Stepwise changes to a nanobody against the LexA DNA-binding domain

The target is the LexA DNA-binding domain protein from Paenibacillus; the sequence shown may be one domain of it.

Target sequence: MDNKTLTRRQYEVLEFIKAFISKYGYSPTVREISEHMGYSSASTAFSIVEALVKKGCVRKNRGPRTIHVV

Starting nanobody sequence: QVQLQESGGGLVQAGGSLRLSCAASGSTSGLDSYGWYRQAPGKQRELVAVIFGTFIKYADSVKGRFTISRDNAKNTVYLQMDSLRPEDTAVYYCNARILGYGSASYWGQGTQVTVSS

Co-folded model of the target and the binder:
Amino acid sequence: MDNKTLTRRQYEVLEFIKAFISKYGYSPTVREISEHMGYSSASTAFSIVEALVKKGCVRKNRGPRTIHVV
Amino acid sequence: QVQLQESGGGLVQAGGSLRLSCAASGSTSGLDSYGWYRQAPGKQRELVAVIFGTFIKYADSVKGRFTISRDNAKNTVYLQMDSLRPEDTAVYYCNARILGYGSASYWGQGTQVTVSS
Repeated sequence: MDNKTLTRRQYEVLEFIKAFISKYGYSPTVREISEHMGYSSASTAFSIVEALVKKGCVRKNRGPRTIHVV
Repeated sequence: QVQLQESGGGLVQAGGSLRLSCAASGSTSGLDSYGWYRQAPGKQRELVAVIFGTFIKYADSVKGRFTISRDNAKNTVYLQMDSLRPEDTAVYYCNARILGYGSASYWGQGTQVTVSS
């Protein structure tokens, strides 16, 4: 359930990451996610990306532009 | 340089509809993300809707009532606003962005929407 079920925000962020990589060929930054989603803080976007990592939807390394869709 | 011109605002009764347009002109190459924001007096500007390719997101307060769409041939983005409420009263701003490396953000001057009860 947890690894296969996304919250609305998690789904939206995942779909944005996919669209961004499809268009540009590289990962968005956490700040770009936050800004595009209209979040007030980058920490919100960071937490959502970490949840997507834990759920196996993306992989991520330290540093900017390191998000990979699994 | 990019210029954004909003149109379609005005006064409407609650329950009514308006359609906002935002035409982009100038050096529009690379603009891939369009959004609508709004700001009521004394409040912070908030995202209403954004479109980026097939990705679309709405603010919770407008979901199901507002629809963003884009006409790439005319470099124009639209906001169809249905079932308007007094709480939707604000200045509505168009935003266009180049994302990623070489990013840029452009804003229109805004169009007033006033919803009377």

Residues are numbered sequentially along each chain, not by an antibody scheme. Every structure and every effect on binding described here was computed, the effects coming from how a structure prediction model scored the interface; nothing was measured, and whether any of these designs really binds is unknown.

The first variant carried three mutations in the binder: serine 33 to alanine in CDR1, lysine 57 to histidine in CDR2 and leucine 99 to proline in CDR3. Its predicted affinity for the target fell far below that of the parent, here the starting design. In the parent, Ser33 hydrogen-bonded to the target's His36, Lys57 formed a salt bridge with Glu12 and packed against Met37, and Leu99 sat among Phe16, Phe20, Tyr24 and His36. The variant gave no reliable pose, so its new contacts cannot be read. Alanine cannot offer serine's hydroxyl and proline is smaller than leucine, which may have contributed, but the three effects cannot be separated. The parent stayed as it was.

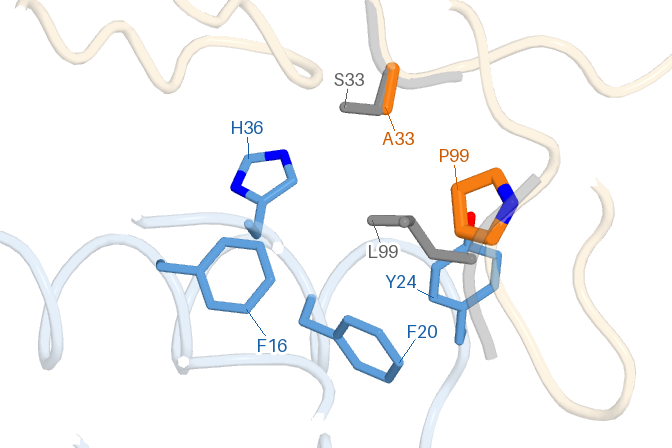
Serine 33 to alanine and leucine 99 to proline, with the old side chains in gray, the new ones in orange and the target's Phe16, Phe20, Tyr24 and His36 in blue. Only one of the repeated predictions is pictured each time, with dashes for its possible hydrogen bonds; the description keeps to bonds found in a majority of the models.

The next variant had a single CDR3 mutation, isoleucine 98 to serine. Per the model, binding moved upward relative to the parent, by a clear margin. Neither side chain had a steady contact with the target, so the interface does not explain the gain. Serine is smaller and more polar than isoleucine, and the benefit may lie within the binder itself, though that is a guess. This variant became the new parent, and Ser98 was carried forward.

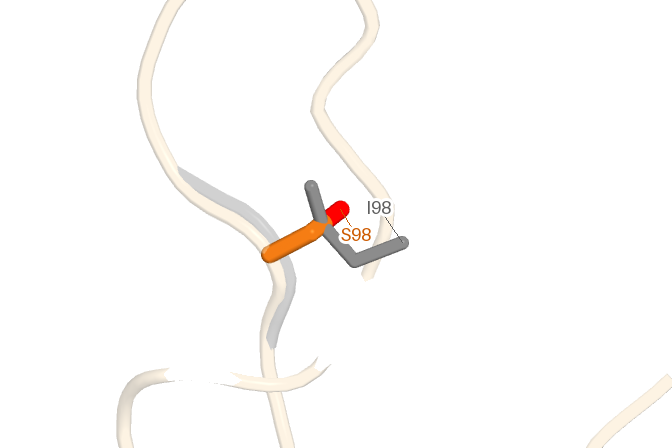
Isoleucine 98 to serine, with no target residue close enough to be drawn.

Serine 33 to asparagine, back in CDR1, was predicted to be much worse. The parent's serine hydrogen-bonded to the target's His36; with asparagine the model could not place the binder with confidence. Asparagine is also polar and able to hydrogen-bond, so its larger size is the likelier problem. The parent kept Ser33.

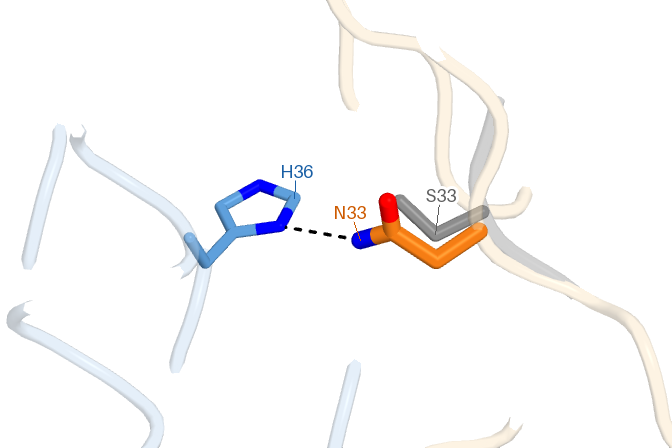
Serine 33 to asparagine, beside the target's His36.

The next variant changed leucine 99 to serine in CDR3. Its binding to the target probably deteriorated, and severely. Leu99 had packed against the target's Phe16, Phe20, Tyr24 and His36, while its backbone hydrogen-bonded to Tyr24. No trustworthy pose came back for the serine version. A small polar side chain is a poor substitute for leucine among aromatic rings, which probably accounts for the loss. Leu99 stayed.

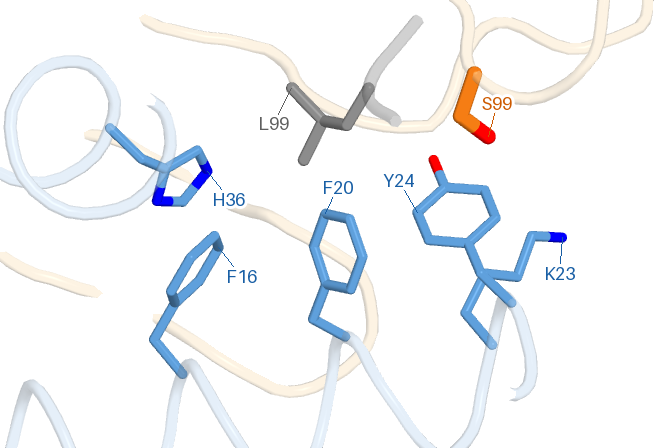
Leucine 99 to serine, laid onto the earlier design's pose, with the target's Phe16, Phe20, Lys23, Tyr24 and His36.

Three mutations then came together: valine 50 to glutamate and phenylalanine 55 to serine, both in CDR2, and tyrosine 101 to threonine in CDR3. They likely made the binder a much looser one than the parent, according to the prediction. Val50 had packed on the target's His36. Phe55 had covered Glu12, Glu15, Phe16, His36 and Met37. Tyr101 had packed on Tyr26 and Arg65, with hydrogen bonds to both, the one to Tyr26 through its backbone. The variant's own pose was too uncertain to interpret. Much nonpolar and aromatic surface was given up at once, a plausible cause, but no single mutation can be blamed. The parent was unchanged.

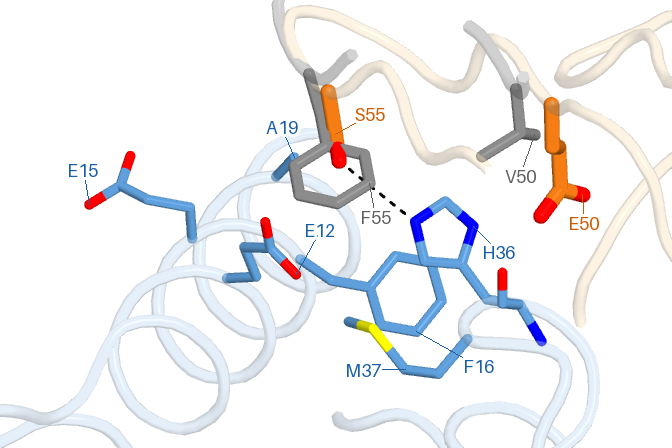
Valine 50 to glutamate and phenylalanine 55 to serine, near the target's Glu12, Glu15, Phe16, Ala19, His36 and Met37.

Serine 33 to leucine came next. Following this mutation, the target was predicted to be bound far worse than by the parent. Again the parent's hydrogen bond to the target's His36 was the contact at stake, and again the variant had no dependable pose. Leucine is bulkier than serine and cannot form that bond through its side chain, so either property could have hurt. Ser33 was retained.

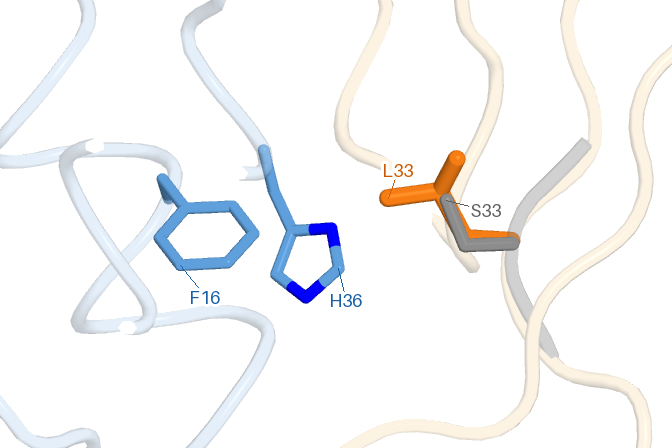
Serine 33 to leucine, with the target's Phe16 and His36.

At position 55 in CDR2, phenylalanine was changed to tyrosine. For this variant, predicted affinity fell a long way relative to the parent. The parent's ring packed against the target's Glu12, Glu15, Phe16, His36 and Met37, and the model lost confidence in the complex once it was replaced. Tyrosine keeps the aromatic ring and adds only a hydroxyl, so that extra polar group may have had no good place in a closely packed spot. Phe55 remained.

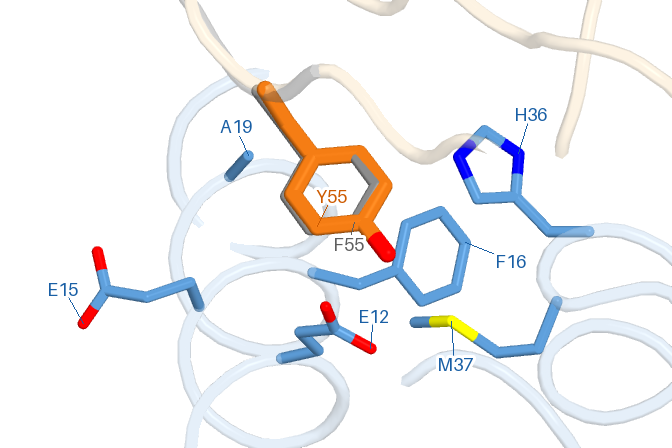
Phenylalanine 55 to tyrosine, among the target's Glu12, Glu15, Phe16, Ala19, His36 and Met37.

The same residue was then changed from phenylalanine 55 to glycine. Per the model, binding moved sharply downward relative to the parent. Glycine has no side chain with which to replace the packing on the target's Glu12, Glu15, Phe16, His36 and Met37, and this absence is the probable reason. No firm pose was available to show what remained. The parent still carried Phe55.

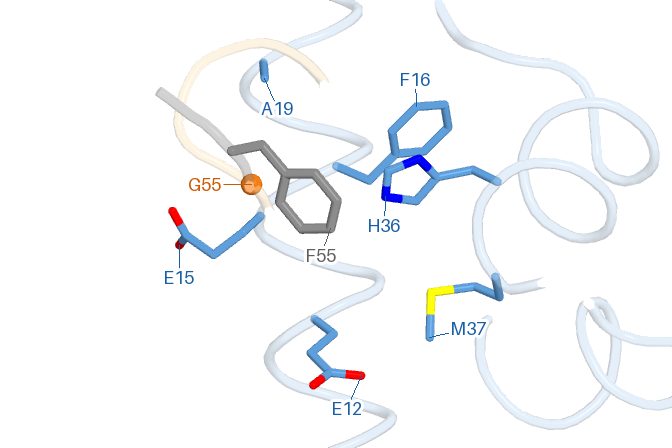
Phenylalanine 55 to glycine, with the target's Glu12, Glu15, Phe16, Ala19, His36 and Met37.

Another variant paired phenylalanine 55 to isoleucine with arginine 97 to leucine in CDR3. The call was much worse, as a prediction. Isoleucine is nonpolar but lacks phenylalanine's flat ring. Arg97 had only slight contact with the target's Glu35 and His36, and leucine removed its positive charge from beside an acidic residue. Either change may have mattered; with no confident placement and both made together, they cannot be told apart. Neither was kept.

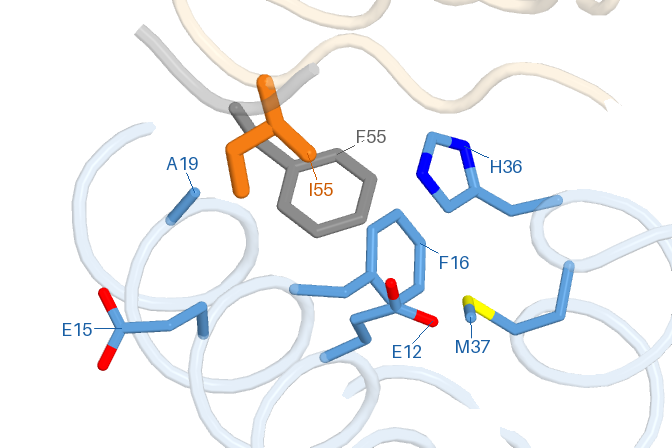
Phenylalanine 55 to isoleucine, near the target's Glu12, Glu15, Phe16, Ala19, His36 and Met37.

Glycine 100 to valine altered the CDR3 loop. This variant's binding to the target probably deteriorated, by a large amount. Here the contacts could be compared. Gly100 had made a backbone hydrogen bond to the target's Glu32; Val100 packed on Tyr24 instead. Elsewhere, Phe55 lost its packing on His36, Leu99 its packing on Phe16, and Tyr101 its backbone hydrogen bond to Tyr26. The added bulk probably displaced the loop, costing more than the new contact returned. Gly100 was kept.

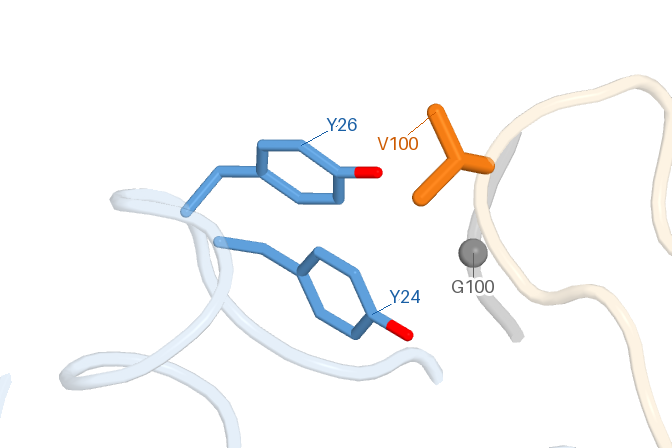
Glycine 100 to valine, with the earlier binder laid onto the new pose and the target's Tyr24 and Tyr26 drawn.

Serine 33 to leucine then returned, joined by lysine 57 to histidine. Together they likely made the binder far looser than the parent, in the model's estimate. Ser33 had bonded to the target's His36, while Lys57 held a salt bridge with Glu12 and packed on it and Met37. Leucine 33 had already been predicted to do great harm alone, so it may explain this result; what histidine 57 added is unclear, as no reliable pose emerged. Both original residues stayed.

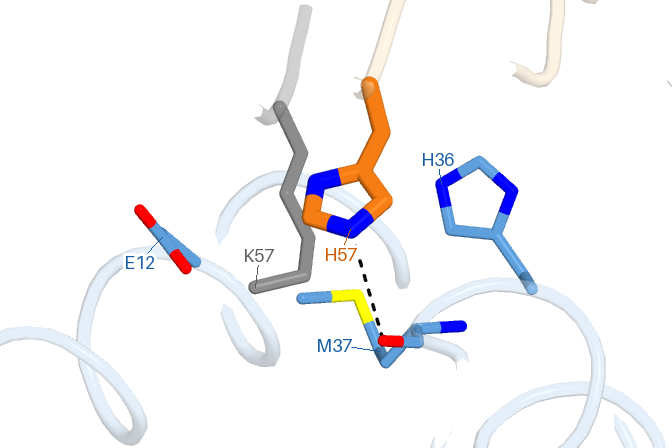
Lysine 57 to histidine, beside the target's Glu12, His36 and Met37.

Two CDR2 phenylalanines were changed next: phenylalanine 52 to leucine and phenylalanine 55 to serine. Following these mutations, the target was predicted to be bound much worse than by the parent. Phe52 had packed on the target's Phe16, Ala19, Phe20, Lys23, Tyr24 and His36, next to the surface covered by Phe55. Losing two aromatic rings at once probably weakened the packing, but the share of each is unknown, and the pose was not dependable. The parent kept both rings.

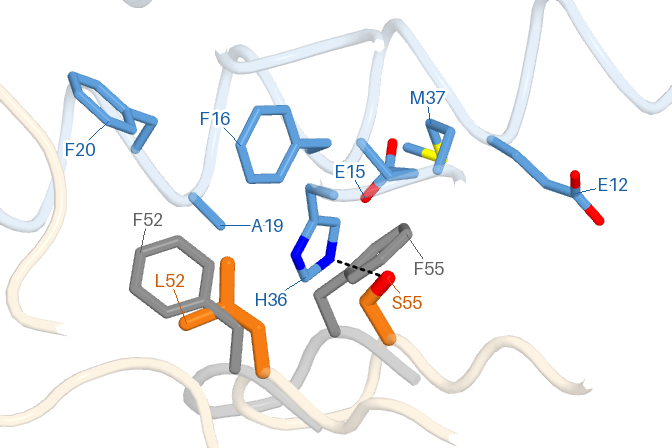
Phenylalanine 52 to leucine and phenylalanine 55 to serine, with the target's Glu12, Glu15, Phe16, Ala19, Phe20, His36 and Met37.

Valine 50 to isoleucine was a small change in CDR2. Predicted affinity for the target fell relative to the parent, clearly but not drastically. Both side chains packed on the target's His36, so the listed contacts do not explain the loss. Isoleucine's slightly greater size may have fitted less comfortably. Val50 was retained.

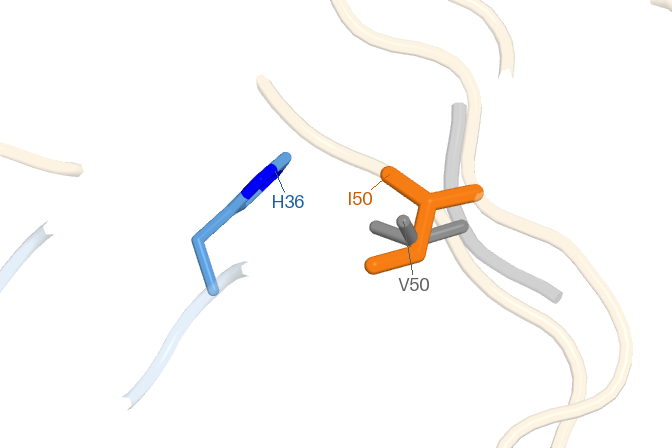
Valine 50 to isoleucine, against the target's His36.

Valine 50 to isoleucine was then combined with two CDR3 mutations, arginine 97 to serine and tyrosine 101 to asparagine. Per the model, binding moved far downward relative to the parent. Isoleucine alone had cost less, so the other two probably added to the damage. Serine removed Arg97's positive charge near the target's Glu35, and asparagine removed the Tyr101 ring that had packed on Tyr26 and Arg65. Without a trustworthy pose, their shares stay unknown. The parent was unchanged.

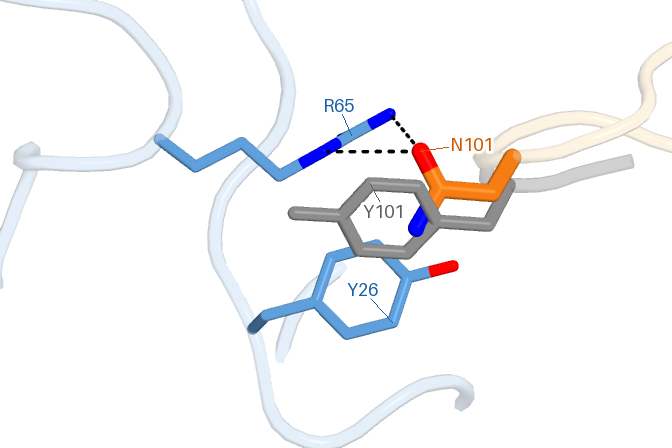
Tyrosine 101 to asparagine, near the target's Tyr26 and Arg65.

The next variant carried phenylalanine 55 to serine and lysine 57 to asparagine. The call was better, a plain predicted gain. Ser55 kept some packing on the target's Phe16 and hydrogen-bonded to His36. Asn57 gave up Lys57's salt bridge with Glu12, but its side chain hydrogen-bonded to Arg9 and to the backbone of His36 and Met37. The binder's Asp60 exchanged a salt bridge with Arg8 for one with Arg9, and Arg97 gained one with Glu35. Ser33 lost its bond to His36, and Leu99 its packing there. The new polar contacts probably outweighed the lost ones, though the pair cannot be divided. Both mutations were carried forward in a new parent.

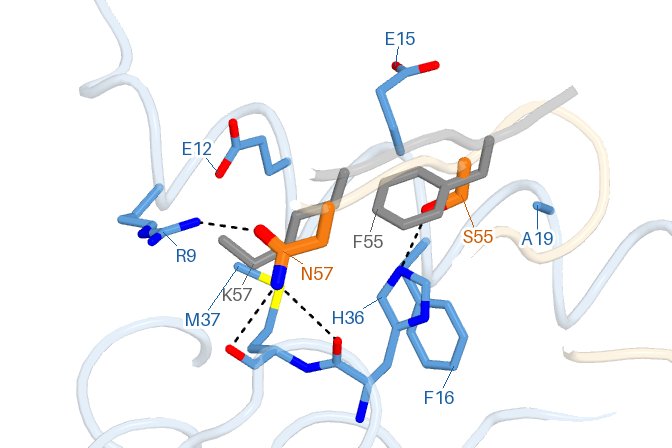
Phenylalanine 55 to serine and lysine 57 to asparagine, with the target's Arg9, Glu12, Glu15, Phe16, Ala19, His36 and Met37.

Three more mutations followed: aspartate 32 to serine in CDR1, and tyrosine 101 to arginine and glycine 102 to arginine in CDR3. This variant's binding to the target probably improved, again plainly. The contacts do not show why. Ser32 kept a hydrogen bond to the target's Tyr24 but lost Asp32's salt bridge with Lys23. Arg101 kept the backbone hydrogen bond to Tyr26 and the packing there, yet brought its positive charge close to Arg65. Arg102, like Gly102, had no steady contact. All three were carried forward together, with no way to credit one.

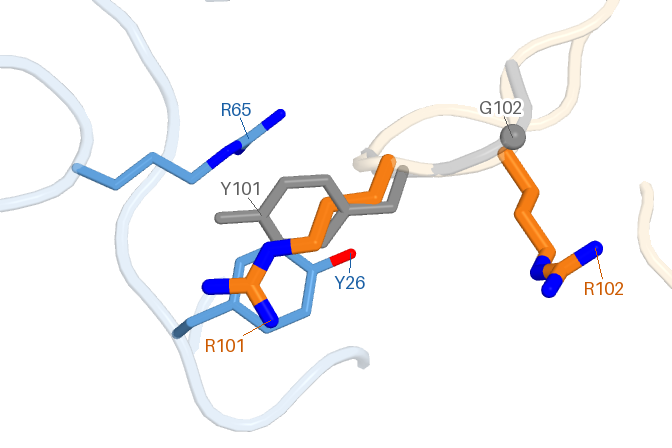
Tyrosine 101 to arginine and glycine 102 to arginine, near the target's Tyr26 and Arg65.

Threonine 54 to isoleucine, in CDR2, likely made the binder neither tighter nor looser than the parent, by the model's reckoning. Thr54 had only grazed the target's Ala19, and Ile54 made no steady contact. With so little interaction to lose, a neutral result is unsurprising. The parent kept Thr54.

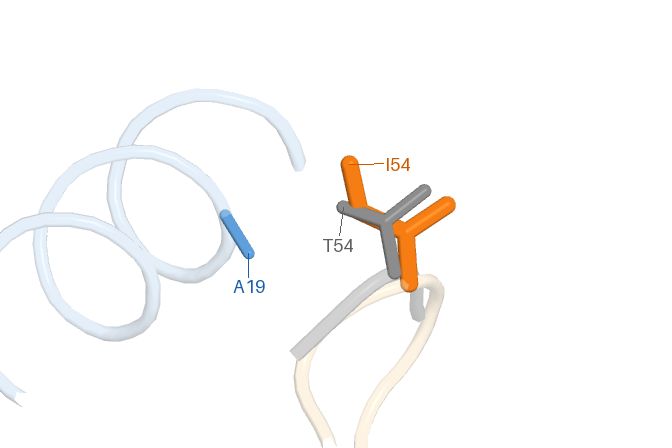
Threonine 54 to isoleucine, with the target's Ala19.

The next variant changed asparagine 57 to lysine and arginine 101 to tyrosine, restoring the starting residues at both positions. Following these mutations, the target was predicted to be bound worse than by the parent, by a clear margin. Lys57 regained the salt bridge with the target's Glu12 and still packed on Met37, but the hydrogen bonds to Arg9 and to the backbone of His36 and Met37 were gone. Tyr101 packed on Arg65 again. Ser55 lost its packing on Phe16, and Asp60 its salt bridge with Arg9. Losing asparagine's hydrogen bonds is a likely cause, but the two mutations were not tested apart. Neither was adopted.

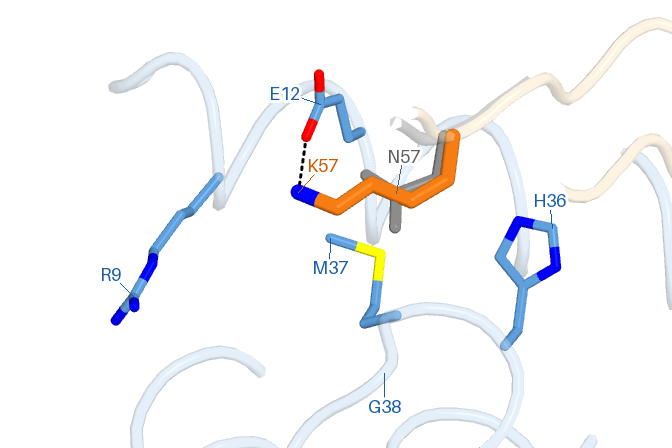
Asparagine 57 to lysine, near the target's Arg9, Glu12, His36, Met37 and Gly38.

The overall best was therefore the variant that introduced Ser32, Arg101 and Arg102 on top of Ser98, Ser55 and Asn57. Its predicted binding was far better than that of the starting design.

Final nanobody sequence: QVQLQESGGGLVQAGGSLRLSCAASGSTSGLSSYGWYRQAPGKQRELVAVIFGTSINYADSVKGRFTISRDNAKNTVYLQMDSLRPEDTAVYYCNARSLGRRSASYWGQGTQVTVSS

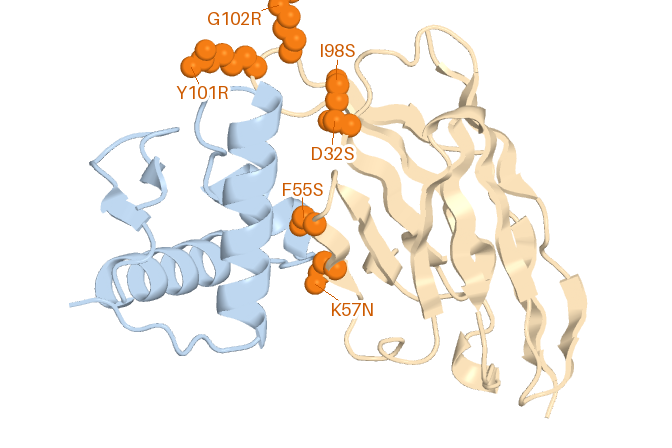
The whole final complex, with the target in pale blue, the binder in pale orange and the side chains that differ from the start as orange spheres.

Taken together, the predictions favor a binder that sets a nonpolar core against the target's Phe16, Phe20 and Tyr24 and surrounds it with well-placed polar groups. Leu99 and Phe52 supply that core. Serine at 99 was strongly disfavored on its own, whereas leucine at 52 was tried only alongside another mutation, so the case for phenylalanine there is less certain. Position 50, against His36, favors valine over the slightly larger isoleucine. Position 100 favors glycine, whose backbone reaches Glu32; valine there upset neighboring contacts.

Position 33 favors a small serine. Asparagine and leucine each failed there alone, although the best design no longer showed serine's bond to His36, so that bond may not be the whole reason. Position 55 depends on its surroundings. With Lys57 present, phenylalanine outperformed tyrosine and glycine, and serine appeared only in failing combinations; with Asn57, serine was accepted. Asparagine at 57 looks valuable for its hydrogen bonds to Arg9 and to the backbone of His36 and Met37, but it was never tested alone.

Charge suits the edges. Asp60 faces Arg8 and Arg9, Lys63 pairs with Glu12 despite lying close to Arg8, and Arg97 pairs with Glu35. Asp60 and Lys63 were never varied, and Arg97 was changed only in company. Serine at 32 and arginine at 101 and 102 were favored as a set, for reasons the contacts leave open. Serine at 98 helped without touching the target, and position 54 tolerated change. What to avoid, on these predictions, is bulk at positions 33 and 100, a small polar residue at 99, and the loss of several packing side chains at once.